Client: My target is a four helix bundle protein from Chloroflexota: MLDDAKPIRGYKDLRVYQRSMDLLTPIHQLVLTFPEYEKFALADQMRRAARSVPTNTVEGYSRRSSAKDFKHFLGISMGSANEMVVHLEITHRLGYATYETCATFVEEYDAVGRQLHMLMARWRSDGRPPTSNIEHRASPQ

My starting binder is a nanobody: QVQLQESGGGLVQPGGSLRLSCAASGTDAFQYIPGWYRQAPGKERELVASITSGGSANYAESVEGRFTISRDNVKNTLYLQMNSLKPEDTAMYYCRDLATQSWGQGTQVTVSS

Modelled complex:
Amino acid sequence: MLDDAKPIRGYKDLRVYQRSMDLLTPIHQLVLTFPEYEKFALADQMRRAARSVPTNTVEGYSRRSSAKDFKHFLGISMGSANEMVVHLEITHRLGYATYETCATFVEEYDAVGRQLHMLMARWRSDGRPPTSNIEHRASPQ
Amino acid sequence: QVQLQESGGGLVQPGGSLRLSCAASGTDAFQYIPGWYRQAPGKERELVASITSGGSANYAESVEGRFTISRDNVKNTLYLQMNSLKPEDTAMYYCRDLATQSWGQGTQVTVSS
């Protein structure tokens, strides 16, 4: 949940950035347990998709004076979060991890998706942060 | 090896509150995505809430806005504050980190009028 009193002074203040970065270590640990033949297949795909979420979020933030550009890159991050959900379904179906483990990660990437959706839906066309309960003071313009 | 002990369950009326605690002992407790799970009779165990190492929480839709997960790294303890309890919240509650291989005995929460 966003802290309503905390200003957004840079991309590190975005809740979705914080969450998606926090997920990198658990995901990298998970895929290390996969069969060796997955190292450059499913495991690599999952590492790439997990990293894509925060990196495209930051790319979009760098372009935030254009709401269209910001939302474009947030859309790419959304696609990568959805990709992770599918990869985790595959992980479970192939028996690489328990249902509970995969479900926990799926809930995390669903939360990432909701956070991205909120940013996309609420970012103002003039490049200012949202004015709602997830709203923080604008970055300098 | 991490050992987890749940406590704080009990009988409460609808609308009431309970605070569950999960004390951890051993190394590397709550290192990844620790969380609370629950299992009602005849149902599958489900995730209730989880929290990342950086403090980002996630909640099941059925408890969003009513439950709050938190952690105390000094006491090595995970908490679940449960407000506005409903009969549907009746279940055995368990804590777990993804690194933990087994489930504890849990703590029973019963919400009945």

Where do they meet?

Consultant: On a helical surface spanning target residues R15 to Q29 and Y99 to Q115. At the start, the binder's CDR1 loop lies against target P26, CDR2 hydrogen-bonds to target R19, D22, E107 and E108, and CDR3 rests on target T101, T104 and F105. Numbering is sequential along each chain, not an antibody scheme. All structures and effects on binding here are computed, not measured.

Client: Does changing S to I at position 50, T to I at 52 and N to F at 58 strengthen the binder's hold?

Consultant: No, predicted binding gets weaker. The original CDR2 residues hydrogen-bond to target E108, D22 and the E107 backbone, respectively, and the mutant cannot be placed reliably. Hydrophobic side chains probably forfeit those bonds, though no single change can be blamed.

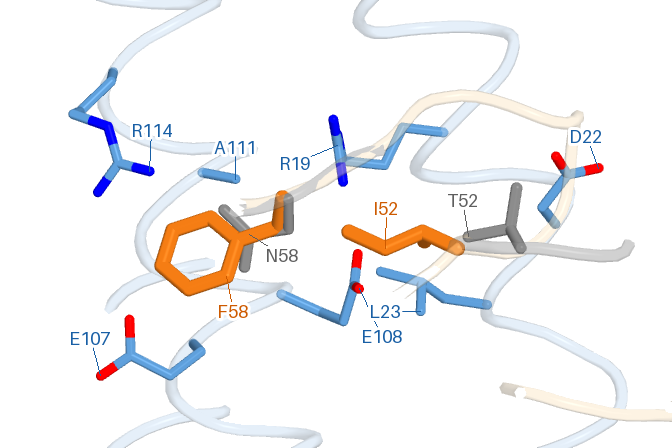
N to F at 58 and T to I at 52, overlaid on the earlier pose near target D22 and E107, with old side chains gray, new ones orange and target residues blue. Here and below, any dashes link polar atoms that lie close in one sampled model; the description keeps to bonds found in a majority of the models.

Client: What happens to binding with I to K at position 33?

Consultant: It is predicted to go down. Binder I33, in CDR1, sits against target P26, F105 and E108, while the lysine mutant has no dependable pose. A charge seems unwelcome on this partly hydrophobic patch.

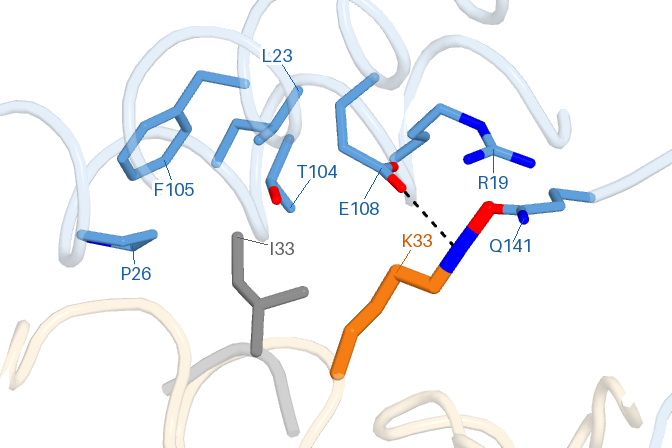
I to K at 33, near target P26, F105 and E108.

Client: Does T to K at position 52 leave affinity intact?

Consultant: No, computed affinity drops. Binder T52 touches and hydrogen-bonds to target D22. Lysine could in principle pair with that acid, but no clear binding arrangement emerges, perhaps because it is too long.

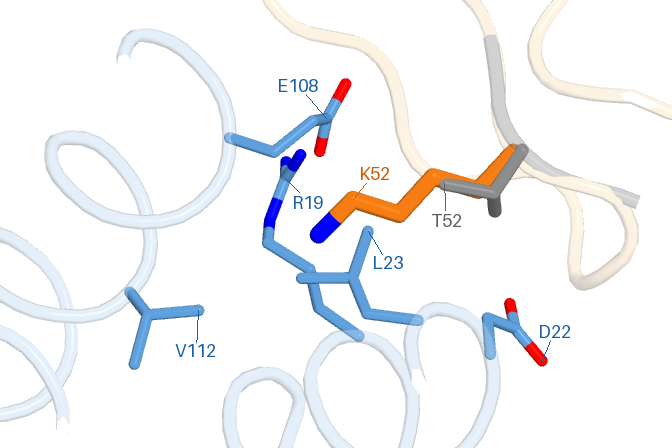
T to K at 52, overlaid on the earlier pose near target R19 and D22.

Client: Does S to R at position 56 reduce the binder's hold?

Consultant: Yes, the modelled hold is reduced. Binder S56, in CDR2, only grazes target R19 and D22, and the mutant's placement is uncertain. Repulsion from target R19 is one possible reason. The starting sequence remains the working design.

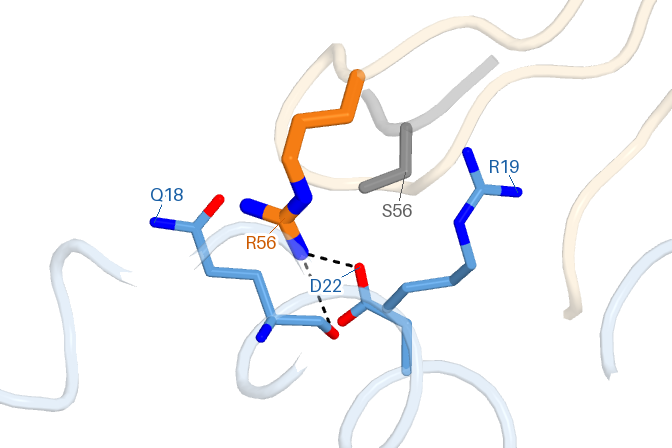
S to R at 56, near target Q18, R19 and D22.

Client: If G becomes E at position 54, does binding suffer?

Consultant: No, predicted binding improves greatly, and this becomes the working design. Binder G54 makes a backbone hydrogen bond to target D22, whereas glutamate lies against target Q18 and the nanobody repositions. Binder I33 trades target P26 and F105 for D22, and binder Y32 leaves target Q29. In the binder's framework, Y37 and E44 settle against target T104 and Y99. The gain may come from this whole rearrangement.

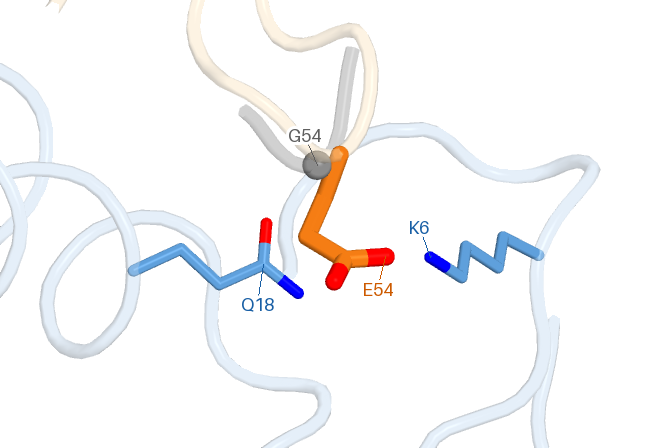
G to E at 54, near target K6 and Q18, with the old binder overlaid on the new pose.

Client: Tell me whether S to V at position 53 improves affinity.

Consultant: No, computed affinity drops sharply. Binder S53 hydrogen-bonds to target D22 through both backbone and side chain, and valine keeps only the backbone bond. The pose moves, and binder E44 loses target Y99. The missing hydroxyl is a likely cause.

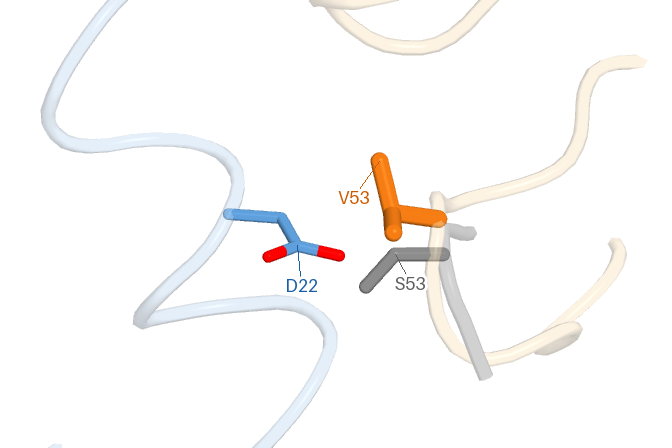
S to V at 53, beside target D22.

Client: Does combining T to G at position 52, S to G at 56 and L to A at 98 strengthen the hold?

Consultant: No, modelled binding gets far weaker. Binder position 52 largely loses target R19, while 56 keeps its backbone bond to R19 but loses target R15 and Q115. In CDR3, leucine covers target P26 and F105, but alanine scarcely reaches F105. Trimming all three probably removes too much contact surface.

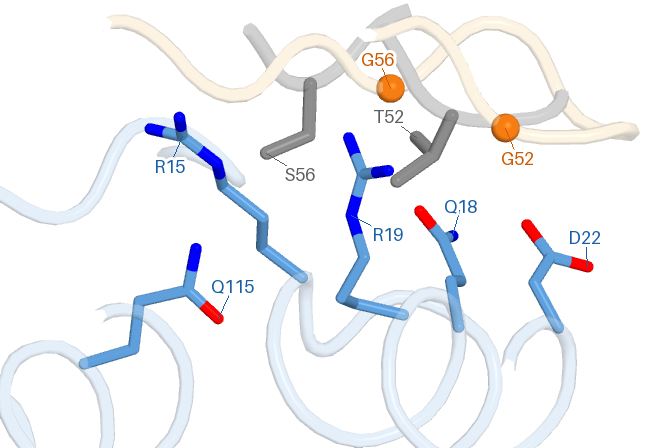
S to G at 56 and T to G at 52, near target R15, R19 and Q115.

Client: What happens with T to Y at position 52, S to H at 53 and N to M at 58?

Consultant: Binding is predicted to fall steeply. Tyrosine keeps target R19 and adds a hydrogen bond to target E108. Histidine bonds to target D22 but lacks the backbone bond, and methionine abandons target A111 and R114 for E107 and E108. In the shifted pose, binder E54 gains salt bridges to target R15 and R19, while binder S50 and the S56 backbone lose their bonds to R19. The new contacts apparently do not make up for the old.

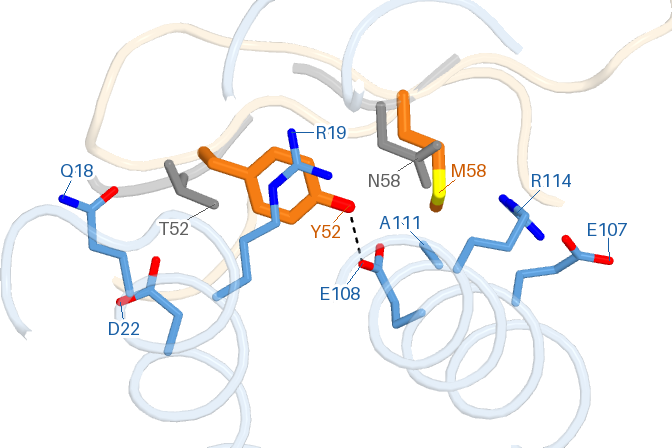
N to M at 58 and T to Y at 52, near target R19, E108 and R114.

Client: Does T to S at position 52 leave affinity intact?

Consultant: Yes, predicted affinity is about the same. Threonine rests on target R19. Serine only brushes it, but binder I33 picks up contact there, which may compensate. The working design keeps T52.

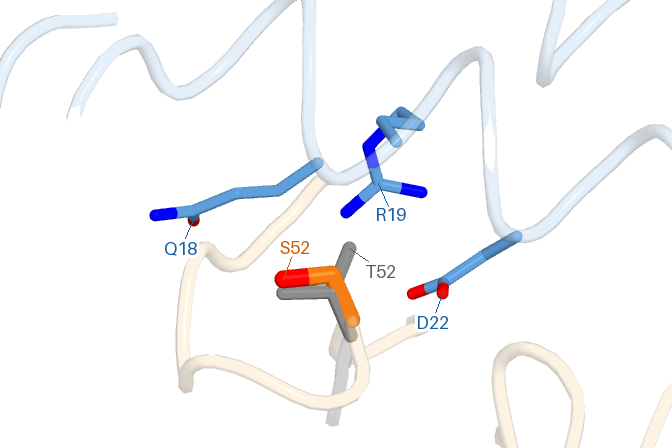
T to S at 52, near target Q18, R19 and D22.

Client: Does S to K at position 50 loosen the hold?

Consultant: Yes, the computed hold is reduced. Binder S50 hydrogen-bonds to target R19 and E108, whereas lysine forms salt bridges with target E107 and E108. The nanobody shifts, and its I33, Y37 and T52 lose their packing on target D22, T104 and R19. Fitting the longer side chain seems to cost more than the charge pairs return.

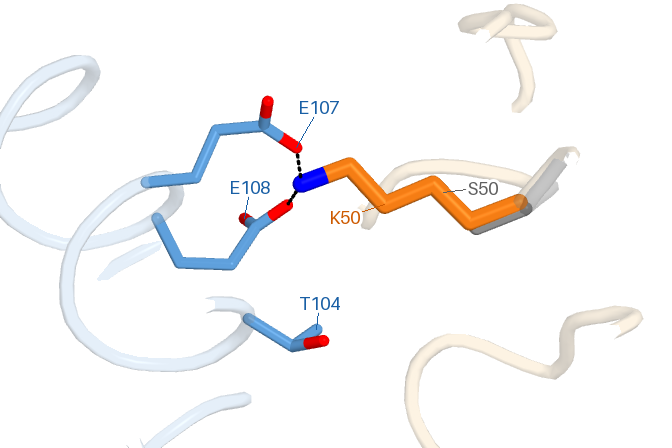
S to K at 50, near target E107 and E108, with the old binder overlaid on the new pose.

Client: With E to M at position 54, A to L at 57 and L to S at 98, does binding suffer?

Consultant: Yes, predicted binding suffers badly. Beforehand, binder E54 contacts target Q18, binder A57 skims target R15 and R19, and binder L98 covers target P26 and F105. The mutant has no trustworthy pose. Losing leucine's hydrophobic contact may contribute, but the changes cannot be separated.

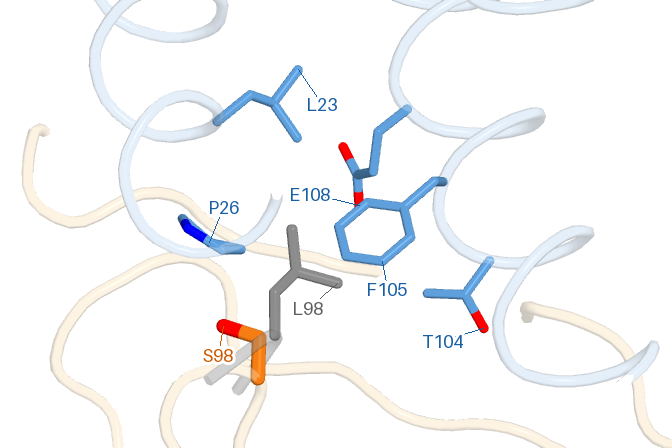
L to S at 98, near target P26 and F105.

Client: Tell me whether I to V at position 33, S to N at 53 and E to K at 54 improve affinity.

Consultant: No, modelled affinity is steady, and the working design stands. Valine still meets target D22 and L23, asparagine keeps the backbone bond to target D22 and lies against it, and lysine still contacts target Q18. Tolerating a charge reversal suggests that binder position 54 need not be acidic. Serine's hydroxyl at 53 also looks replaceable here, by a polar amide.

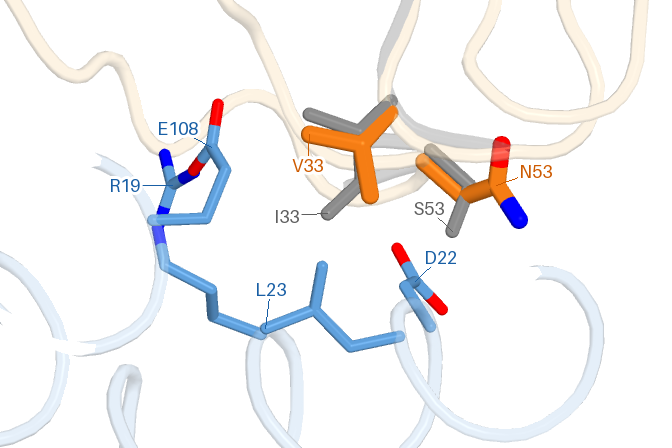
I to V at 33 and S to N at 53, near target D22 and L23.

Client: Does S to D at position 56 strengthen the hold?

Consultant: Yes, it strengthens predicted binding and joins the working design. Aspartate preserves serine's contacts with target R15, R19 and Q115 and adds salt bridges to both arginines. Charge complementarity is the likely reason, which also fits arginine's poorer result at this binder position.

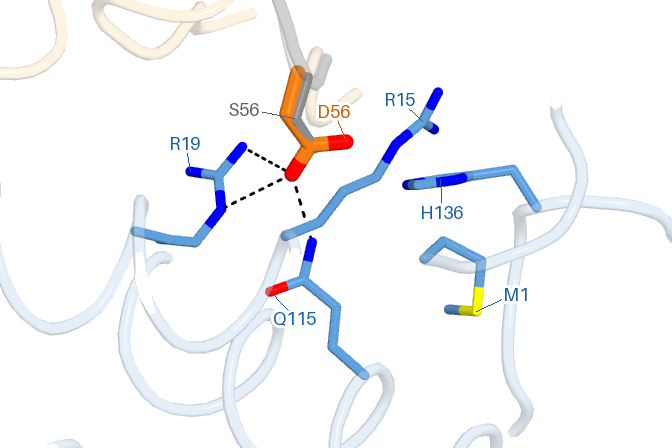
S to D at 56, near target R15, R19 and Q115.

Client: What happens to binding with E to D at position 54?

Consultant: It is expected to stay put. The shorter acid still lies against target Q18 and adds a hydrogen bond to it, without evident benefit. This mutant is not carried forward.

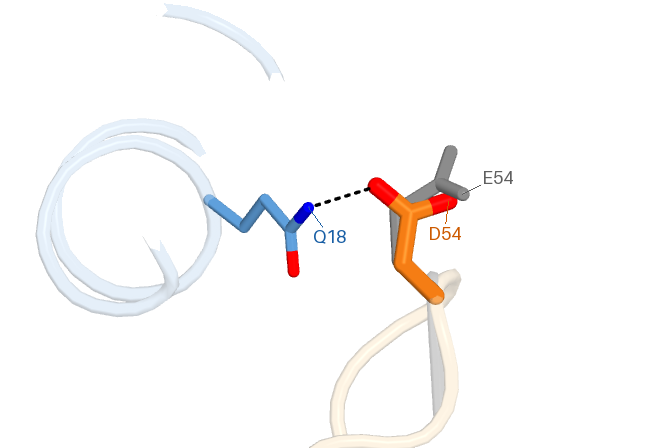
E to D at 54, beside target Q18.

Client: Does A to G at position 57 leave affinity intact?

Consultant: Yes, computed affinity is intact. Alanine hardly reaches target R19, and glycine only skims R15 and R19, so the methyl group seems to contribute little. The working design keeps A57.

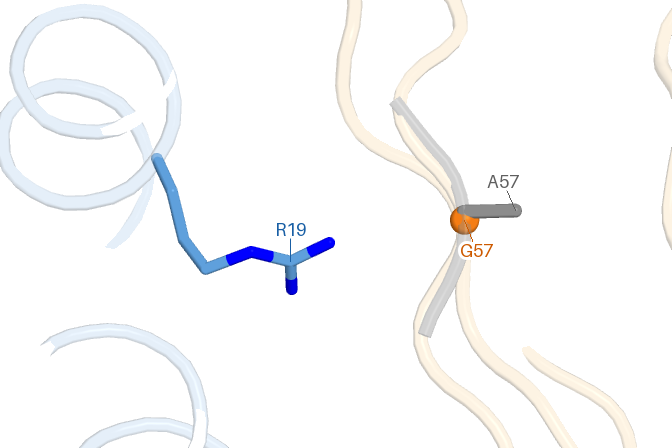
A to G at 57, beside target R19.

Client: Do P to V at position 34, E to D at 54 and R to K at 96 reduce the hold?

Consultant: No, the predicted hold becomes firmer, and all three enter the working design. In CDR3, R96 has no stable target contact, whereas lysine touches and hydrogen-bonds to target T104. Binder D54 stays on target Q18. Neither residue at binder position 34 steadily engages the target, but nearby Y32 gains target D22 and T25, and I33 gains target E108, while binder L98 loses target P26. Since the change at 54 is neutral alone, the gain plausibly comes from lysine, an adjusted CDR1, or both.

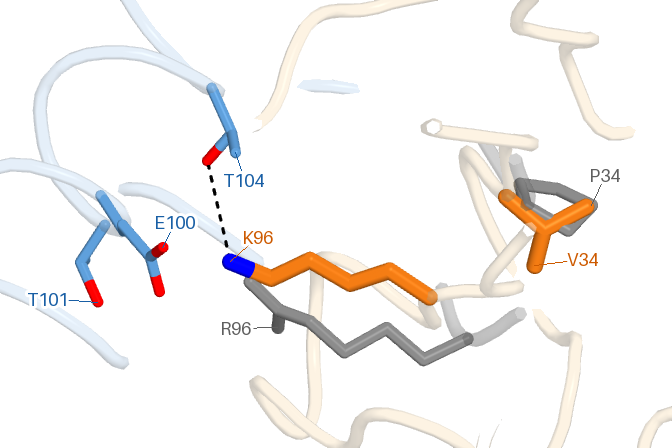
R to K at 96 and P to V at 34, with target E100, T101 and T104.

Client: If Q becomes N at position 101, does binding suffer?

Consultant: No, it is predicted to hold steady. Binder Q101, in CDR3, touches and hydrogen-bonds to target T101, which the shorter asparagine scarcely reaches. Binder K96 also loses its bond to target T104, but new contacts from binder I33 to target D22 and binder L98 to target P26 may offset this. The working design keeps Q101.

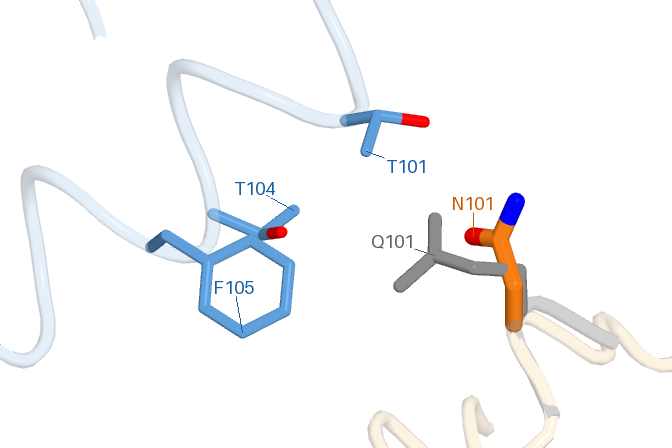
Q to N at binder position 101, near target T101, T104 and F105.

Client: Tell me whether I to R at position 33 improves affinity.

Consultant: No, computed affinity drops a long way. Isoleucine fits against target D22, L23 and E108, and arginine yields no convincing pose. As with lysine, a long, positive side chain seems a poor fit despite the nearby acids.

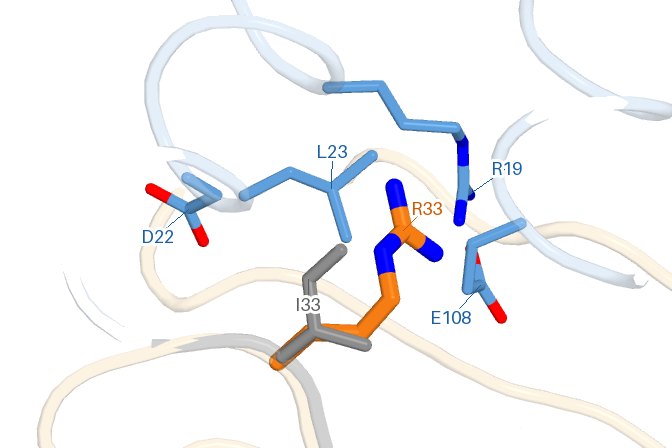
I to R at 33, overlaid on the earlier pose near target D22, L23 and E108.

Client: Which design comes out best overall?

Consultant: The one with P to V at position 34, G to D at 54, S to D at 56 and R to K at 96: QVQLQESGGGLVQPGGSLRLSCAASGTDAFQYIVGWYRQAPGKERELVASITSDGDANYAESVEGRFTISRDNVKNTLYLQMNSLKPEDTAMYYCKDLATQSWGQGTQVTVSS

Its predicted binding is far better than the starting design's, and its interface is modelled with confidence.

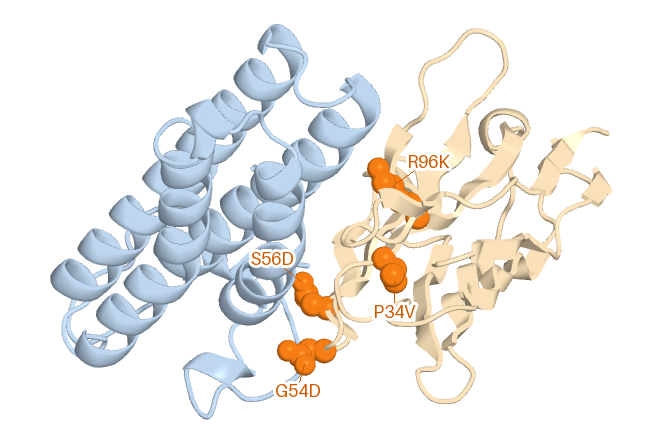
The final complex, with the target pale blue, the binder pale orange and side chains that differ from the start as orange spheres.

Client: So what does this target want from a binder?

Consultant: The predictions favor a polar CDR2: aspartate at 56 facing target R15 and R19, a side chain at 54 that rests on target Q18, and compact polar residues at 50, 52 and 53 around target R19, D22 and E108. They also favor a compact hydrophobic residue at binder position 33, against target L23. Binder N58, K96 and L98 meet target R114, T104 and F105, respectively, though support for them, as for V34, comes only from combined changes.

The predictions disfavor lysine or arginine at binder position 33, lysine at 50 or 52, arginine at 56, valine at 53, and shrinking or enlarging several contact residues at once. New salt bridges appear to help when the surrounding contacts survive.